Scientist: The target is a DUF3006 domain-containing protein from Thermotogota, and the binder is a nanobody.

The target sequence is: MSDCEKLLEKIAERFGCKVWVCEKIGKRISHIPGLKAGEERFLPPMVGFEDEKYVVFVQADEMSDQLKDMCEKVIECVRSDRKDRTPPRKGDS

The starting nanobody is: QLQLVETGGGLVKPGGSLRLSCVVSGFSVSDYDMAWVRQAPGKELEWVSTIDSDTGDTYYEDSVRGRFTISTDNAKNTLYLQMSSLKPEDTAVYYCARLFYVENTKRYIPDPWGQGTQVTVSS

A model of the two together, with the target as the first chain:
């Protein structure tokens, strides 16, 4: 199980949510196979965090700041894993 | 922060007209497909209309086709729903939403949503 998959499982357990990652392709998105965790909730999906290439969706009762922060870390993980590079950091630009 | 604010709802008699507005901040309406969705009392959410940001093509649920018109004003970053020939069954809270299209499941995910504006059609 990849580090990113493990992080998703931690999020799902900690917040009692379903979480998954999609890649942006223009204005469309595609679910990245294997990058999901948690059981289906009958709640509308919400964006936990998004950047220019990726979006993390969550089905949860509420979107806490801690959950948003974890979703950002998921995108950092995915960027690193797929590009084999350190993700952009705040203040490096 | 992403924000969608609906306005223009109210009380109107059958056969009347209303124009709903959705002012968007935090993203451009020209970059995403946009939709109107409604919820009548005691009912599930119902898709009403979608506009394709690339082509300008518009799509409507059968019960509103010919009566409702979706449009955008990109300069004002605003989505509209022009409603005419209103019927009591159009009574609902109307929401605007941004749509993600999930290519590999062929499904839309709406996010974010507005807080909604009430439309009541009653004699």
């Amino acid at each position: 199980m990849s580090d990113c998959e493990k992080l998703l499982e931690k999020i799902a357990e900690r917040f009692g949510c379903k979480v998954w990652v999609c890649e942006k392709i223009g204005k469309r998105i595609s679910h990245i196979p294997g990058l999901k965790a948690g059981e289906e909730r009958f709640l509308p999906p919400m964006v936990g965090f998004e950047d220019e290439k990726y979006v993390v969706f969550v089905q949860a009762d509420e979107m806490s700041d801690q959950l948003k922060d974890m979703c950002e870390k998921v995108i950092e993980c995915v960027r690193s894993d797929r590009k084999d590079r350190t993700p952009p950091r705040k203040g490096d630009s | 922060q992403l924000q969608l604010v609906e306005t223009g709802g109210g009380l109107v008699k059958p056969g009347g007209s209303l124009r709903l507005s959705c002012v968007v901040s935090g993203f451009s309406v020209s970059d995403y497909d946009m939709a109107w969705v409604r919820q009548a009392p005691g009912k599930e959410l119902e898709w009403v209309s979608t506009i394709d940001s690339d082509t300008g093509d518009t799509y409507y649920e059968d019960s509103v086709r010919g009566r409702f018109t979706i449009s955008t004003d990109n300069a004002k970053n605003t989505l509209y729903l022009q409603m005419s020939s209103l019927k009591p069954e159009d009574t609902a809270v109307y929401y605007c939403a941004r749509l993600f299209y999930v290519e590999n499941t062929k499904r839309y995910i709406p996010d974010p949503w507005g807080q909604g504006t009430q439309v009541t059609v009653s004699s």

What does the site look like?

Colleague: It is mostly strand. Target I29, V47, V55 and F57 form a hydrophobic patch with the loop residue P45, bordered by polar and charged residues including K24, K27, R28, S30, H31 and E50. The nanobody meets it mainly through CDR3, whose Y101 and E103 pair backbone to backbone with target I29. Numbering is sequential along each chain and follows no antibody scheme. All structures and binding outcomes here are computed, with nothing measured.

Scientist: With the starting sequence as the working design, what does D111F do?

Colleague: It is predicted to diminish binding. In CDR3, D111 rests against target M46 and V47 and hydrogen-bonds to the V47 backbone. The mutant cannot be placed reliably on the target. Phenylalanine is much bulkier and has no side-chain oxygen to accept that hydrogen bond, and either difference could be responsible.

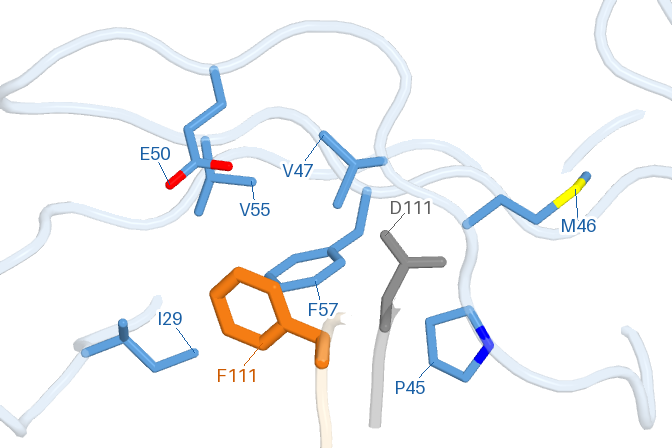
D111F is shown near target M46 and V47, with the old side chain gray, the new one orange and target residues blue. Here and below, any dashes link polar atoms that lie close in one sampled model; the text follows the consensus of the predictions, so the two can differ.

Scientist: How about D54E, in CDR2?

Colleague: Predicted binding is essentially unchanged. D54 lies against target K27 and forms a salt bridge with it, while the longer glutamate keeps the contact without the bridge. That suggests this particular salt bridge adds little. The working design keeps D54.

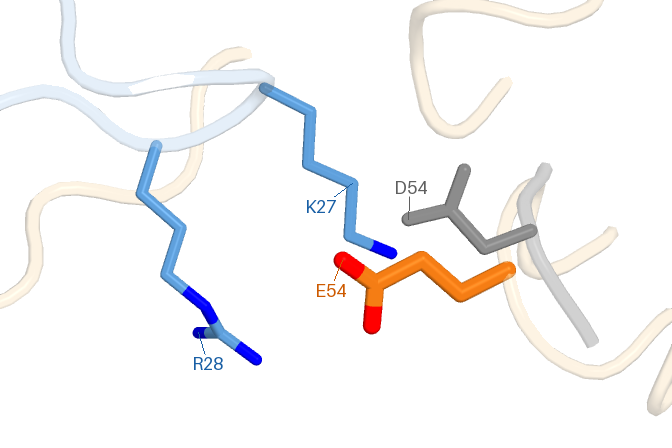
D54E is shown beside target K27 and R28.

Scientist: What happens with I109F?

Colleague: This mutant is predicted to bind worse. I109, in CDR3, nestles against target P45 and F57, and with phenylalanine there the binding arrangement becomes uncertain. Both side chains are hydrophobic, so the ring's size or shape is the likely difficulty.

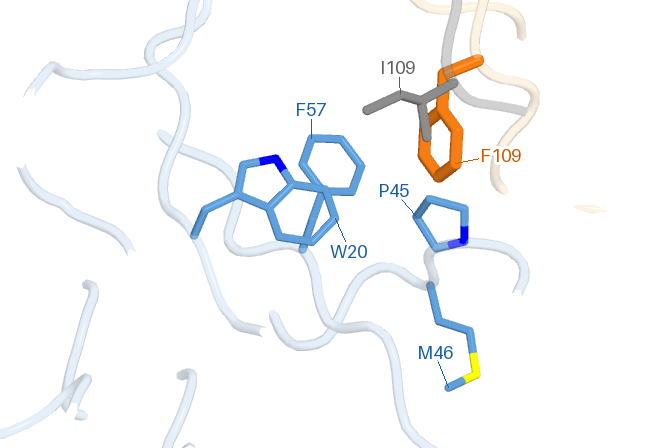
I109F is shown with target W20, P45, M46 and F57.

Scientist: And I109L, at the same position?

Colleague: Predicted affinity decreases here too. No dependable model shows whether leucine keeps the contacts with target P45 and F57. It is the same size as isoleucine but branches farther from the backbone, which suggests that shape matters at this spot.

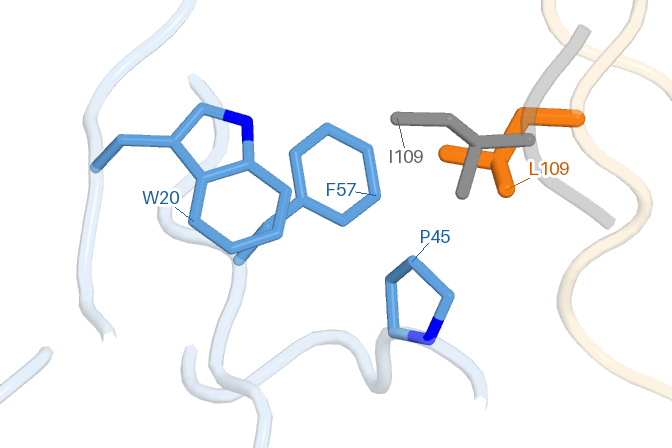
I109L appears alongside target W20, P45 and F57.

Scientist: What is the prediction for N104L?

Colleague: The mutation is predicted to be damaging. N104, in CDR3, sits against target S30 and H31, hydrogen-bonding to the serine and to the histidine's backbone. The mutant has no well-defined placement. Leucine's side chain cannot form hydrogen bonds, so it probably suits this polar edge poorly.

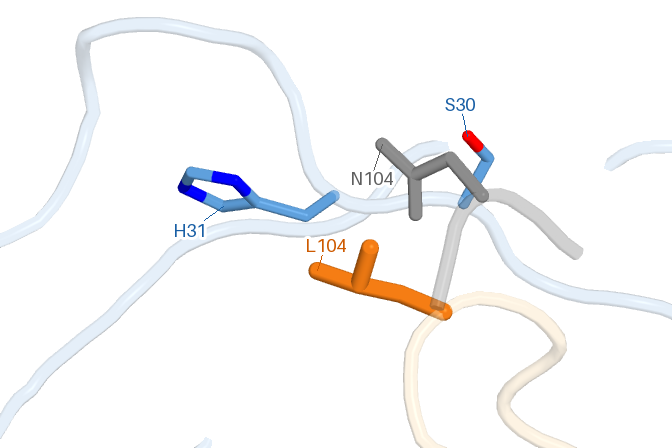
N104L is drawn next to target S30 and H31.

Scientist: How does F100I compare?

Colleague: Predicted binding is weaker. The ring of F100, in CDR3, lies against target I29 and F57 in the hydrophobic patch. The mutant's contacts are too uncertain to describe, but a shorter, branched side chain would plausibly cover less of that surface.

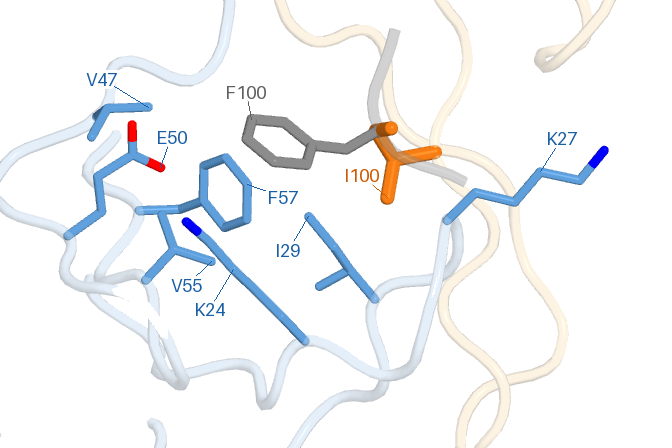
F100I is shown among target residues including I29, V47, V55 and F57.

Scientist: What about Y32D, in CDR1?

Colleague: It is predicted to bind worse. Y32 only grazes target K24 and E50, and the mutant gives no trustworthy complex, so the contacts explain little. Aspartate might be repelled by target E50, or the tyrosine might help support the nanobody's own loops.

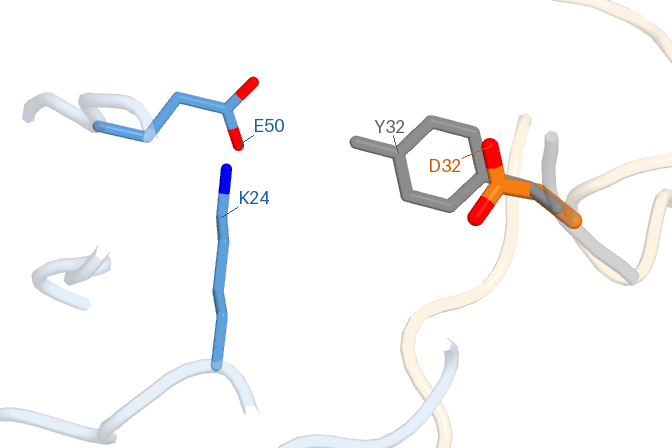
Y32D is shown with target K24 and E50.

Scientist: What does P110A do?

Colleague: It is predicted to boost binding greatly. This CDR3 residue only brushes target P45, whether it is proline or alanine, so direct contacts do not account for the gain. Proline restricts the backbone, and alanine may let the neighboring I109 and D111 settle more comfortably against the target. P110A enters the working design.

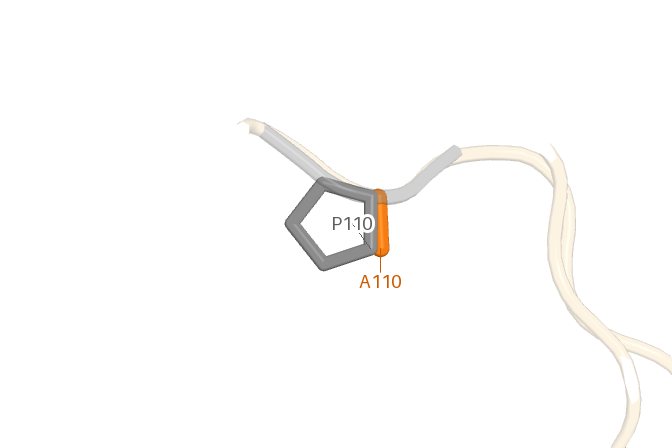
P110A is shown with no target residue close enough to be drawn.

Scientist: On that background, how does I109T fare?

Colleague: Predicted affinity decreases sharply. Isoleucine contacts target P45 and F57, whereas the threonine mutant cannot be positioned with confidence. Threonine branches at the same carbon but is smaller and carries a hydroxyl, so branching alone seems insufficient without the nonpolar bulk.

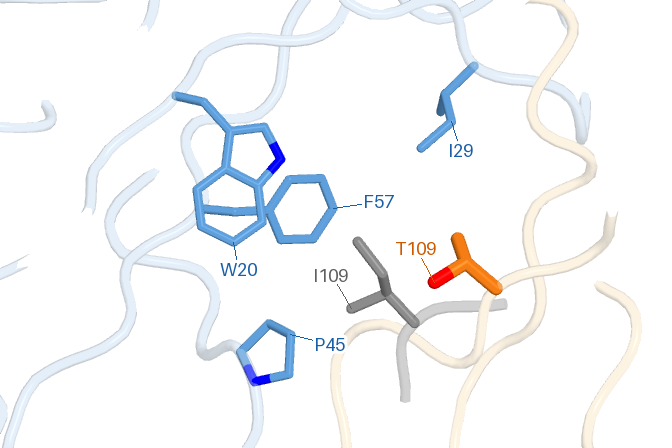
I109T is drawn with target W20, I29, P45 and F57.

Scientist: And I109D?

Colleague: That is predicted to be severely damaging. Again, the fit against target P45 and F57 gives way to an uncertain complex. Placing a carboxylate against those nonpolar residues would probably strip away its water and offer no polar partner in return.

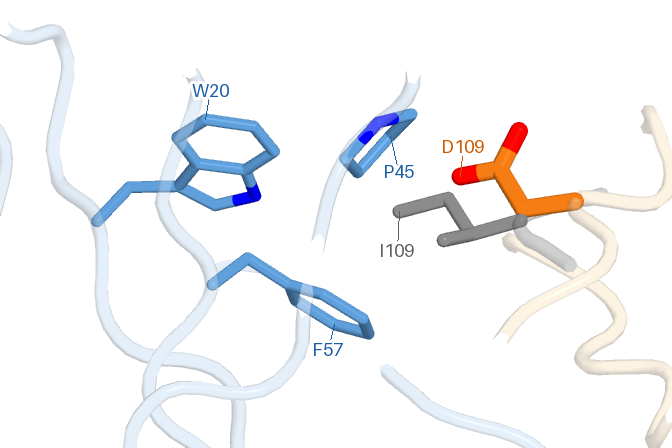
I109D is shown near target W20, P45 and F57.

Scientist: What happens with N104D?

Colleague: Predicted binding is stronger. Aspartate has nearly the same shape as asparagine and keeps the hydrogen bonds to target S30 and the H31 backbone. Its close packing with H31 drops away in this model, as does that of binder E103 with target R28 and binder D111 with target M46. The contacts therefore offer no clear reason for the gain, though a charged oxygen may accept stronger hydrogen bonds. N104D joins P110A in the working design.

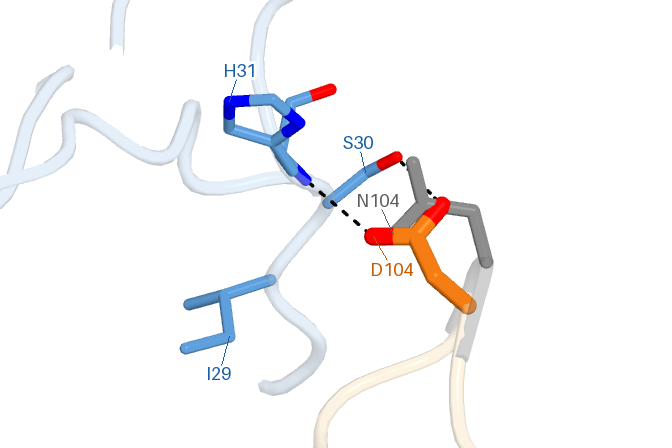
N104D appears beside target I29, S30 and H31.

Scientist: How about D33Y, in CDR1?

Colleague: It is predicted to be advantageous. D33 touches target K27 and forms a salt bridge with it, and tyrosine keeps the contact while giving up the bridge. Meanwhile, the nanobody's own S30 gains a backbone hydrogen bond to that lysine, and its D52 now presses against it. A snugger enclosure of target K27 may outweigh the lost charge pair. The working design becomes D33Y + N104D + P110A.

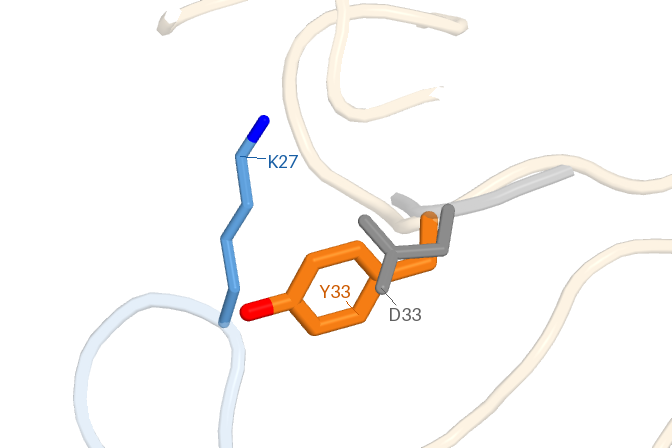
D33Y is shown next to target K27.

Scientist: What does I109L do in this working design?

Colleague: It is predicted to bind far worse. This time leucine is modelled against target P45 and F57, the same partners that isoleucine has, so the contacts do not explain the drop. Isoleucine's branching may fit more closely or hold the CDR3 backbone in a more suitable shape.

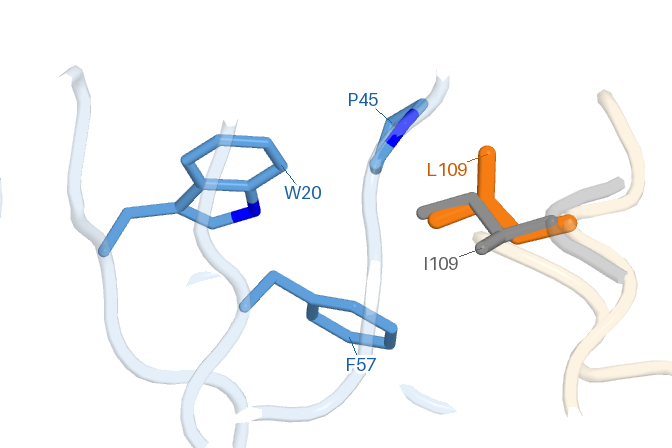
I109L is drawn beside target W20, P45 and F57.

Scientist: What is the prediction for D104F?

Colleague: The mutation is predicted to diminish binding. In the working design, D104 lies against both target S30 and H31 and makes its hydrogen bonds there. Phenylalanine finds no consistent contact with the target. As with leucine earlier, a nonpolar side chain appears to be a poor substitute for a small polar one.

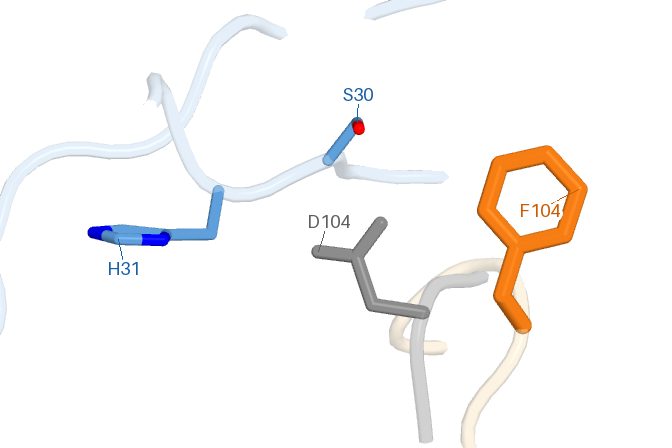
D104F is shown with target S30 and H31.

Scientist: And D104R?

Colleague: Predicted affinity decreases. The interactions with target S30 and H31 are lost, and arginine settles on no other target residue. Although polar, it is long, positive and a hydrogen-bond donor. Taken together, the variants suggest that this position needs a short side chain that accepts hydrogen bonds.

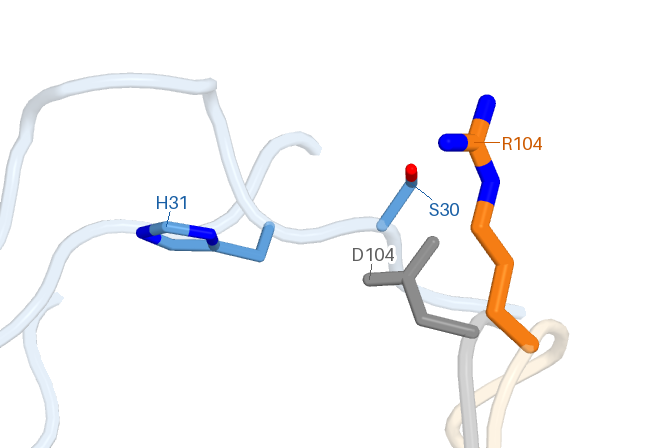
D104R appears near target S30 and H31.

Scientist: How does F100I fare on the current background?

Colleague: Predicted binding is much weaker. F100 now spans target I29, V47, V55 and F57, while the isoleucine mutant again lacks a reliable placement. The broad, flat ring probably fills this patch in a way that isoleucine cannot.

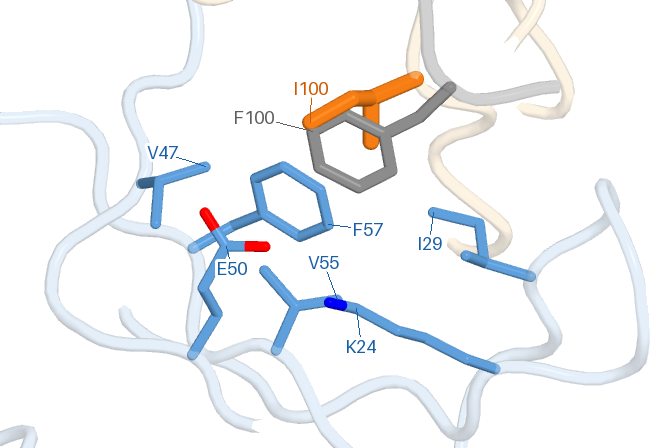
F100I is laid onto the earlier design's pose, near target I29, V47, V55 and F57.

Scientist: What about F100L?

Colleague: It is predicted to diminish binding greatly. Leucine still reaches target I29 and F57 but loses V47 and V55. Elsewhere, binder D54 loses its contact with target K27, binder D104 loses its hydrogen bond to target S30, and binder R98 comes close to the similarly positive target K24. Underfilling the patch seems to disturb the wider interface, so F100 stays.

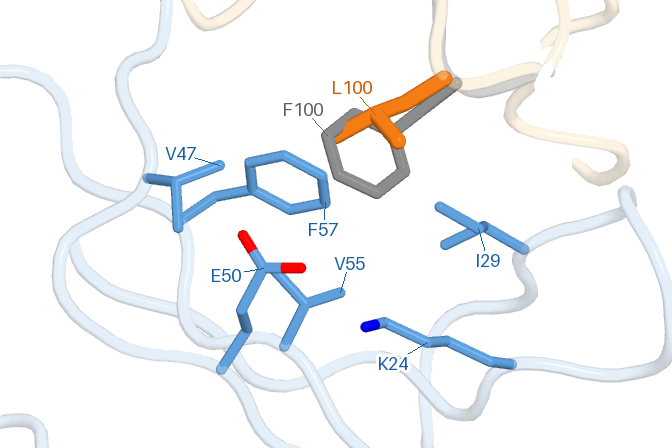
F100L is shown among target residues including K24, I29, V47, V55 and F57.

Scientist: Which design ranks highest overall?

Colleague: It is D33Y + N104D + P110A, which has a confidently modelled interface and is predicted to bind far better than the starting nanobody.

Its sequence is: QLQLVETGGGLVKPGGSLRLSCVVSGFSVSDYYMAWVRQAPGKELEWVSTIDSDTGDTYYEDSVRGRFTISTDNAKNTLYLQMSSLKPEDTAVYYCARLFYVEDTKRYIADPWGQGTQVTVSS

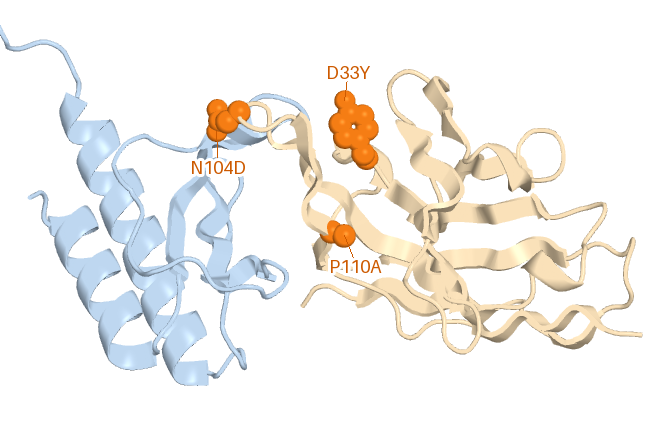
The whole final complex shows the target in pale blue and the nanobody in pale orange, with the side chains of D33Y + N104D + P110A as orange spheres.

Scientist: So what does this target want from a binder?

Colleague: The predictions favor a CDR3 that pairs with the backbone of target I29 and covers the hydrophobic patch with well-matched shapes. That means phenylalanine at binder position 100 and isoleucine at 109, against target P45 and F57. Around them, they favor short hydrogen-bond acceptors: aspartate at 104 for target S30 and H31, and aspartate at 111 for the backbone of target V47. Alanine is strongly preferred to proline at 110, perhaps for the loop's conformation.

Around target K27, the predictions favor tyrosine at binder position 33, with binder D52 supplying a salt bridge, while 54 tolerates either acidic residue. Binder Y32 is worth keeping and hydrogen-bonds to target K24 in the final model. Binder R98 pairs with target E50, though no mutant tests it.

The changes to avoid, on these predictions, are isoleucine or leucine at 100, nonpolar or long positive side chains at 104, phenylalanine at 111 and aspartate at 32. At 109, every replacement tried lowers predicted affinity, even one as similar as leucine.